# Minibinder edits against a Bacteroidota bulb-type lectin domain-containing protein

Target sequence: MYAWVVENTDAGRNFVAKIWKNGSGTSLTTGKAVARSVFVSGTDVYVAGYEYNGTHQVATVWKNGVTIPLSNGTSDMFANSVFVYGTDVYVAGREEVGPVYFAKIWKNGVLTTSANQLPLFGSYFHICK

Starting binder, 69 residues: SSEEEEKAIEYGVVLLAKFQLGDPKDQPRSWKEFAKEFKKWARKNGISERAKKTILNKFKRNFKDLRRQ

A model of the two together, with the target as the first chain:
């Protein structure tokens, strides 16, 4: 059985995301990143999170340590969960625009849905803080 | 059906994101809550017992993987 653990190593806004397999750790990034969710599918390891590009948070998936940005870096976007079923990769997260949060779902890197289709999602992603 | 499973997957990944918006370590403590909400939604939306069990079990494995050191 594989044991994969994500860890964010630093206080405040300068996190470095790492992934651990059976006590052996590997950094996912050389920059400021946060890992939120991991999913193991066969031999593939997917991590959802976000990476700072110097201006905005970029919703990101790391597949076997390879960075796959989900957003273009023109607004703050966050990936919070990842799930793989067959060959399809699903990611849920949010976009923050000023005080408003918008729910986002990616399927295979493509945006598909907003929070208005999922009642639980809407009530949690409209937090003005 | 594959549409039923996809609907359940999309709901599950959103629910997982909701449970991870706070401290990254909260996920293991909320499996019971996750499963309860998922089953409630599945029943309300007519998701077959077969699809519910299949998809929920896959999410359970993901929770276990996040808890391991």
């Amino acid at each position: 059985m594989y044991a994969w653990v994500v860890e964010n190593t630093d206080a405040g806004r300068n996190f470095v995301a790492k992934i651990w397999k059976n006590g052996s750790g590997t950094s996912l990034t050389t920059g400021k990143a946060v890992a939120r969710s991991v999913f193991v599918s066969g031999t593939d390891v997917y991590v959802a999170g976000y990476e700072y590009n110097g201006t905005h948070q970029v919703a990101t998936v790391w597949k076997n340590g390879v960075t796959i940005p989900l957003s273009n870096g023109t607004s703050d976007m966050f990936a919070n969960s990842v799930f793989v079923y067959g060959t399809d990769v699903y990611v849920a997260g949010r976009e923050e625009v000023g005080p408003v949060y918008f729910a986002k779902i990616w399927k295979n890197g493509v945006l598909t849905t907003s929070a208005n289709q999922l009642p639980l999602f809407g009530s949690y992603f409209h937090i003005c803080k | 059906s594959s549409e039923e499973e996809e609907k359940a997957i999309e709901y599950g990944v959103v629910l997982l994101a909701k449970f991870q918006l706070g401290d990254p370590k909260d996920q293991p403590r909320s499996w019971k809550e996750f499963a309860k909400e998922f089953k409630k939604w599945a029943r309300k939306n007519g998701i077959s017992e077969r699809a519910k069990k299949t998809i929920l079990n896959k999410f359970k494995r993901n929770f276990k993987d996040l808890r391991r050191q």

The target is a bulb-type lectin domain-containing protein from Bacteroidota. The starting binder lays helix 1 across the target strands carrying S81, F83, Y90 and A92, while helix 3 meets target S37, F39, F83 and Y85. Every structure and binding outcome here is a computed prediction, not a measurement. Edits always refer to the binder, and each step is compared with the current lead, initially the starting design.

Step 1. L15R+F59L gives much lower predicted affinity. In helix 3, binder F59 rests against target F83, while L15 in helix 1 only grazes target L120. The variant has no reliable modelled pose. Losing the aromatic pairing could be responsible, as could the new charge near a hydrophobic patch.

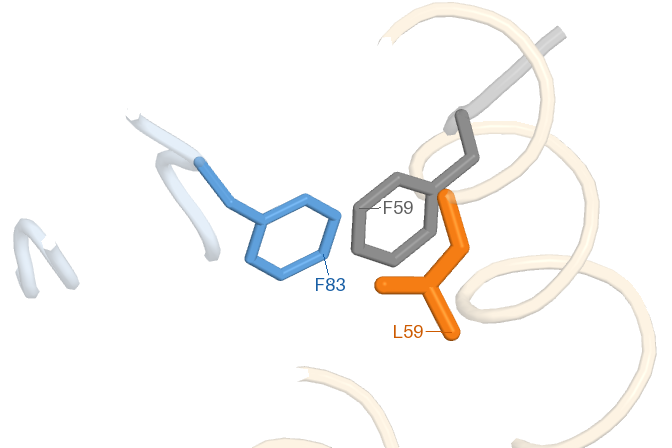
F59L beside target F83, with the old side chain gray, the new one orange and target residues blue. Only one of the repeated predictions is pictured each time, with dashes for its possible hydrogen bonds; a bond that most other predictions lack is treated as absent in the text.

Step 2. With L16I+Q69N, predicted affinity is lower. Binder residue 16 trades its contact with target S81 for one with F83, and the pose shifts, costing binder V13 its backbone hydrogen bond to S81. Isoleucine branches closer to the backbone and may seat helix 1 differently. Terminal residue 69 has no lasting contact in either form.

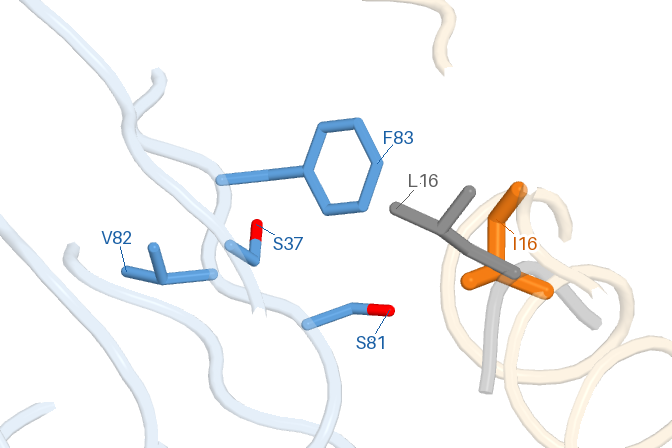
L16I with target S37, S81, V82 and F83.

Step 3. K18R+T54W lowers predicted affinity sharply. Binder K18 lies against target Y124, and T54 in helix 3 sits at the edge of target Y85. Both replacements are bulkier and might crowd the interface, but the variant yields no dependable pose in which to check.

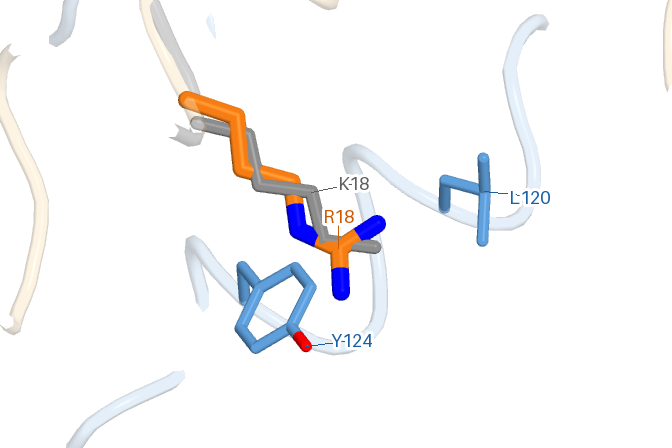
K18R, laid onto the earlier pose, with target L120 and Y124.

Step 4. Predicted affinity is far lower for E6A+A17V, and the complex cannot be modelled with confidence. The first edit removes a salt bridge to target K107 and packing against target Y90. The second enlarges a helix 1 side chain that just reaches target N80, S81 and A92, where space may be limited.

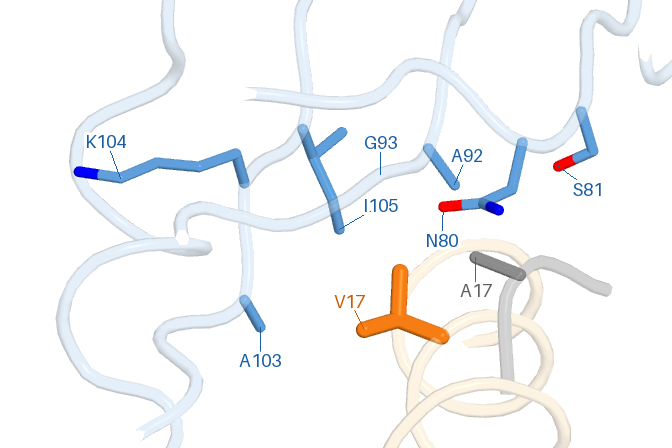
A17V among target N80, S81, A92 and I105.

Step 5. E6K+Y11F leaves predicted affinity about the same, and the starting design remains the current lead. Binder K6 sits near the like charge of target K107 but finds a salt bridge with target D88, while binder E10 pairs with K107. These new pairings may offset the losses in the shifted pose, which include residue 11's contact with target L120 and binder V13's hydrogen bond to target S81.

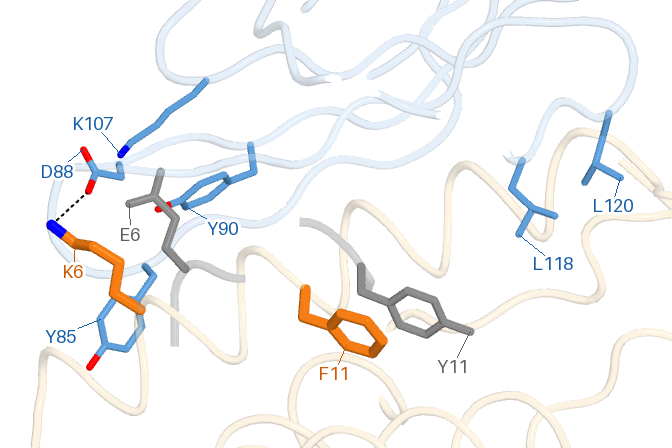
E6K+Y11F with target Y85, D88, Y90, K107 and L120.

Step 6. For L16N+K58M, predicted affinity is lower. Binder N16 hydrogen-bonds to target S81 where leucine packed against it, and M58 in helix 3 touches target Y85 as well as F83. Binder V13 loses target V91. The new contacts look reasonable, but they may not repay the loss of leucine's nonpolar surface.

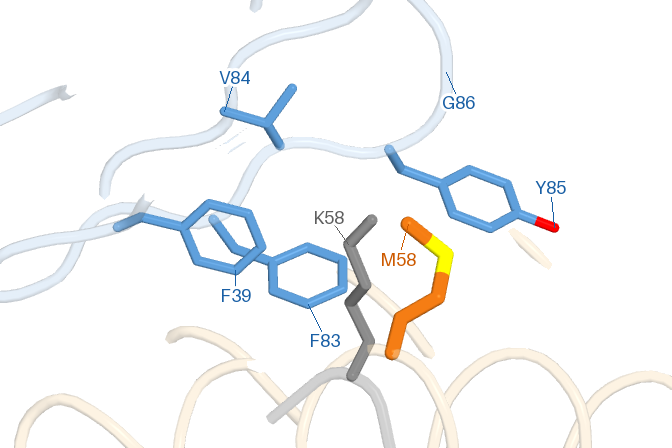
K58M with target F39, F83 and Y85.

Step 7. R68K+Q69P brings a large drop in predicted affinity. Both residues are in the binder's tail, where R68 only brushes target W4, and neither replacement holds a lasting contact. The contacts do not explain a loss of this size.

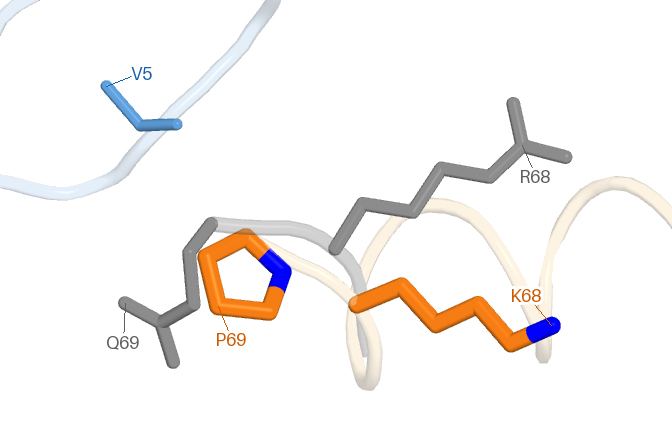
R68K+Q69P near target V5, with the old binder laid onto the new pose.

Step 8. Predicted affinity is lower with R68Y+Q69N. Binder Y68 now lies against target R36, and N69 just reaches it. However, the pose shifts and binder V13 loses target S81 and F83, so the tail's new contact may come at the expense of central packing.

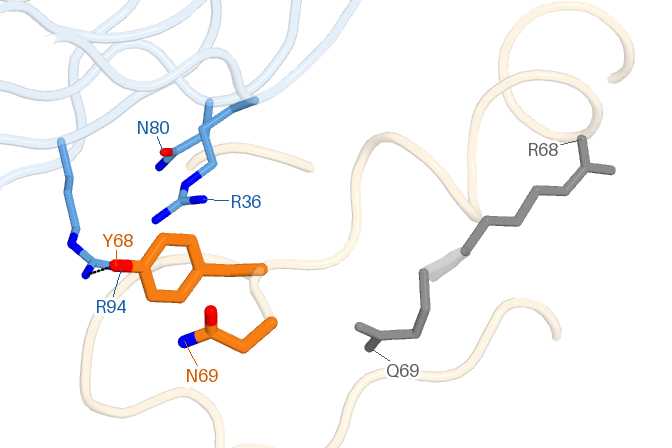
R68Y+Q69N with target R36, N80 and R94, the old binder laid onto the new pose.

Step 9. A17L+K18H+N62Y+Q69Y has much lower predicted affinity. No trustworthy pose emerges. The edits enlarge binder residue 17 again, replace the lysine on target Y124, and put a large ring where binder N62 meets target F39. Crowding at 17 would fit step 4, though four simultaneous edits leave the cause open.

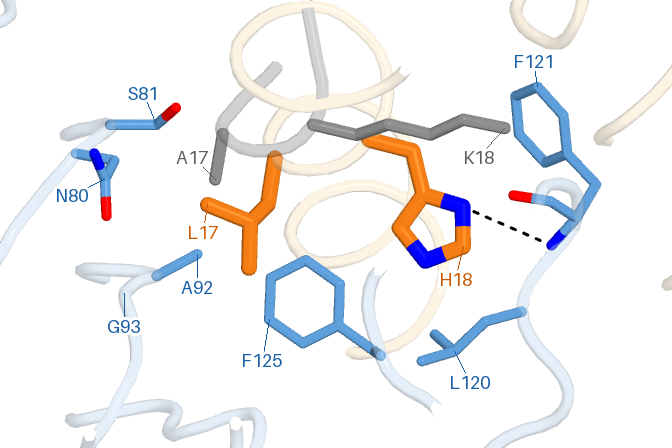
A17L+K18H with target N80, S81, A92, L120 and F121.

Step 10. G22Q+I47V+I55L+N62T has higher predicted affinity and becomes the current lead. In helix 3, L55 keeps the contact with target Y85 and T62 the one with target F39. Loop residues Q22 and V47 make no lasting contact. Binder T54 now packs against Y85, and binder K18 hydrogen-bonds to the backbone of target L120. A better-seated helix 3 is plausible, but no single edit can be credited.

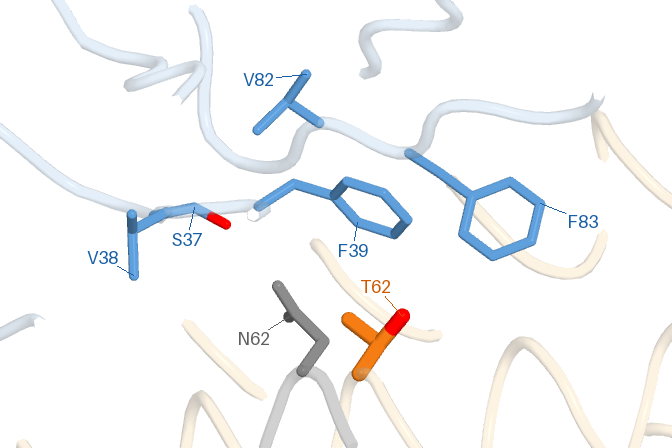
N62T with target S37, V38, F39 and F83.

Step 11. Predicted affinity is essentially unchanged by Y11F+L21P, which is not kept. The pose shifts, and binder residue 11 moves from target L118 and P119 to F121. In the loop, P21 gives up packing on target N80 and makes a backbone hydrogen bond to target R36, while binder K18 loses its bond to target L120. Together with step 5, this suggests that Y11's hydroxyl is dispensable.

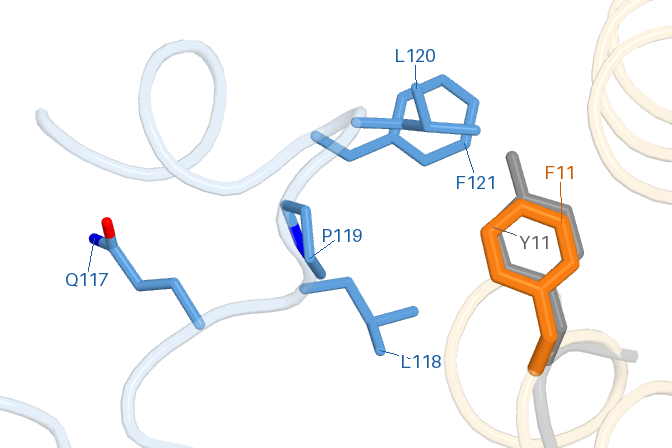
Y11F with target L118, P119, L120 and F121.

Step 12. A17Q+N45L+F59I+Q69E sends predicted affinity far lower, leaving no reliable pose. In the current lead, binder A17 fits against target N80 and A92, with its backbone hydrogen-bonded to target S81, so glutamine may be too long. F59I also removes the ring beside target F83. Binder residues 45 and 69 have little or no target contact to lose.

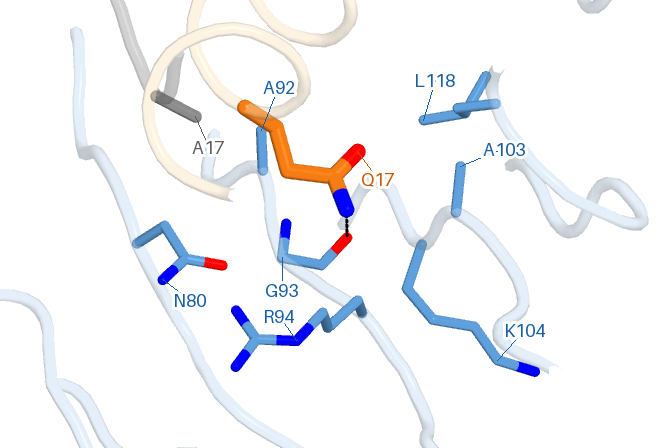
A17Q with target N80, A92, G93 and R94.

Step 13. E10L+L21F+L55I+R68K lowers predicted affinity. Binder L10 still packs against target Y90 and I105 but cannot make glutamate's hydrogen bond to target S114, and F21 loses target N80. I55 stays on target Y85, and K68 is peripheral. Binder K18 also loses its bond to target L120. Here, more hydrophobic side chains at 10 and 21 add no new packing partners.

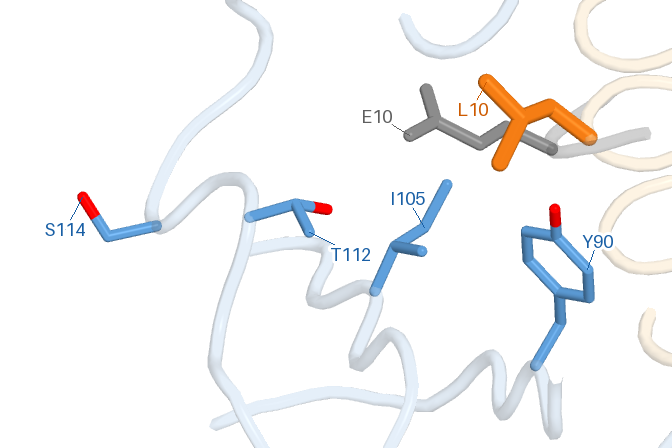
E10L with target Y90, I105, T112 and S114.

Step 14. With E6R+F59Y, predicted affinity is much lower. The binder adopts a different pose. Its E6 had a hydrogen bond to target Y90 and a salt bridge to target K107, whereas R6 lies on target Y85 with its positive charge near K107. Binder Y59 still meets target F83. Repulsion may contribute, since R6 lacks the compensating salt bridge to target D88 that K6 found in step 5.

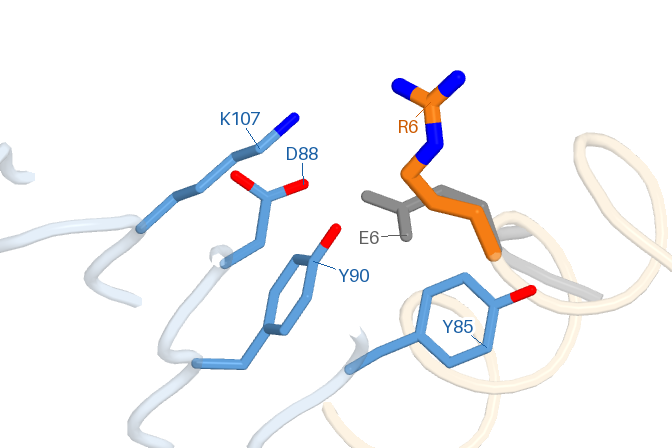
E6R with target Y85, D88, Y90 and K107, the old binder laid onto the new pose.

Step 15. Predicted affinity falls steeply for I9Y+V13S+L55T+R68K, and no pose can be assigned confidently. Binder I9 fits among target F83, Y85 and Y90, and V13 covers target S81, F83, Y90, V91 and A92. A bulky ring at 9 and a small polar group at 13 probably spoil this hydrophobic core. L55T also trims the side chain facing target Y85.

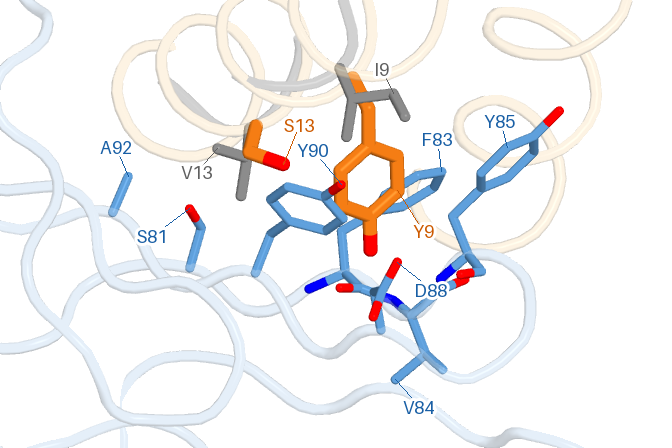
V13S+I9Y, laid onto the earlier pose, with target S81, F83, Y85, Y90 and A92.

Step 16. E10K+L21G raises predicted affinity and is carried forward. Binder K10 keeps the packing on target Y90 and I105, presumably through its long carbon chain, without the bond to target S114. G21 makes a backbone hydrogen bond to target R36. Binder P24 gains target V34 and R36, and binder V13 gains target V82, although K18's bond to target L120 goes. Glycine may let the loop settle closer, but the two edits are not separated.

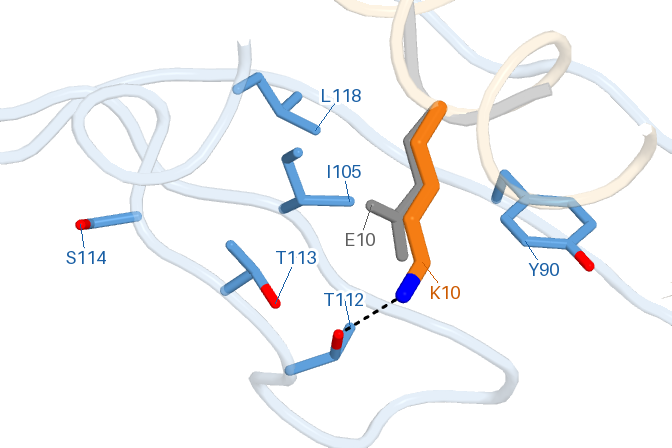
E10K with target Y90, I105, T112 and S114.

Step 17. E6D+L66N gives higher predicted affinity and takes over as the current lead. The shorter D6 keeps the salt bridge to target K107 and hydrogen-bonds to target Y90. In helix 3, N66 retains target S37 and hydrogen-bonds to the backbone of target V38, which leucine's side chain cannot do. As the pose shifts, binder Q22 replaces Q20 and G21 in bonding to target R36. Either edit, or both, could account for the gain.

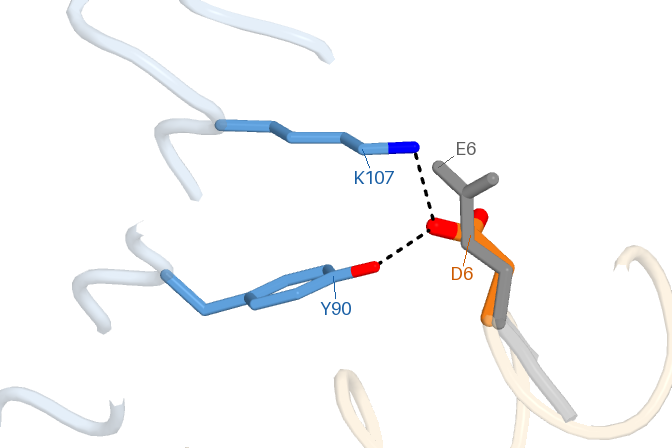
E6D with target Y90 and K107.

Step 18. For K10Y+R61W+T62L+N66Q, predicted affinity is far lower. Binder Y10 extends its contacts to target T112 and S114, but W61 only grazes target V38 and F39, L62 loses F39, and Q66 bonds to the backbone of target N80 instead of V38. The pose shifts, taking binder V13 off target S81 and V82. The larger side chains may be levering the helices out of position.

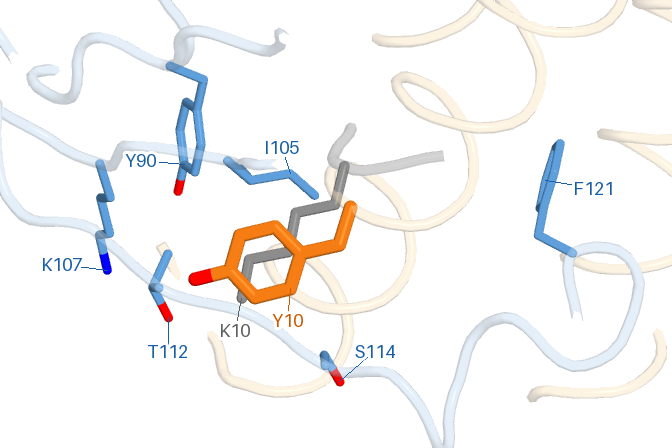
K10Y with target Y90, I105, T112 and S114.

The best design overall is the one from step 17, with much higher predicted affinity than the start and a confidently modelled interface. It carries E6D+E10K+L21G+G22Q+I47V+I55L+N62T+L66N.

Final sequence: SSEEEDKAIKYGVVLLAKFQGQDPKDQPRSWKEFAKEFKKWARKNGVSERAKKTLLNKFKRTFKDNRRQ

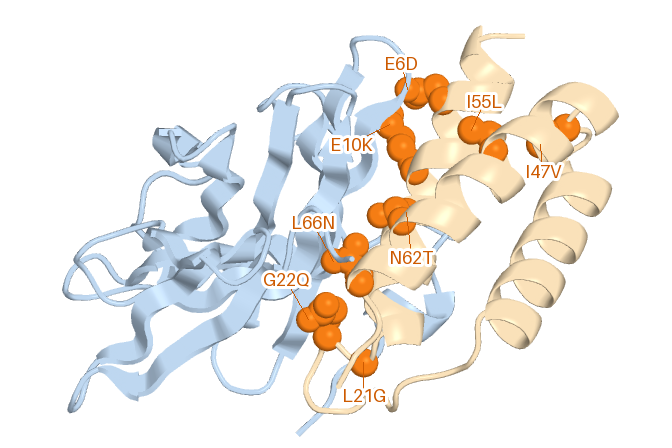
The final complex, with the target pale blue, the binder pale orange and the side chains that differ from the start as orange spheres.

The predictions favor a binder with compact hydrophobic side chains at the centre of helix 1: I9, V13, V14 and L16 cover the target's patch around S81, F83, Y85, Y90, A92 and I105. Binder position 17 appears to need a small residue, as every variant that enlarges its alanine loses a reliable pose. In helix 3, the favored set is L55 on target Y85, F59 on target F83 and a small T62 on target F39. Every variant replacing F59 has much lower predicted affinity, though, like those at 17, each carries other edits.

Around this core, the predictions favor polar partners: binder D6 for target K107 and Y90, the long chain of K10 across target Y90 and I105, and N66 for the backbone of target V38. With glycine at 21, the binder's loop brings Q22 to target R36 and D23 into a salt bridge with target R94. They argue against extra bulk at binder positions 9, 17 and 62, a polar residue at 13, and new peripheral contacts that come with V13 leaving its seat.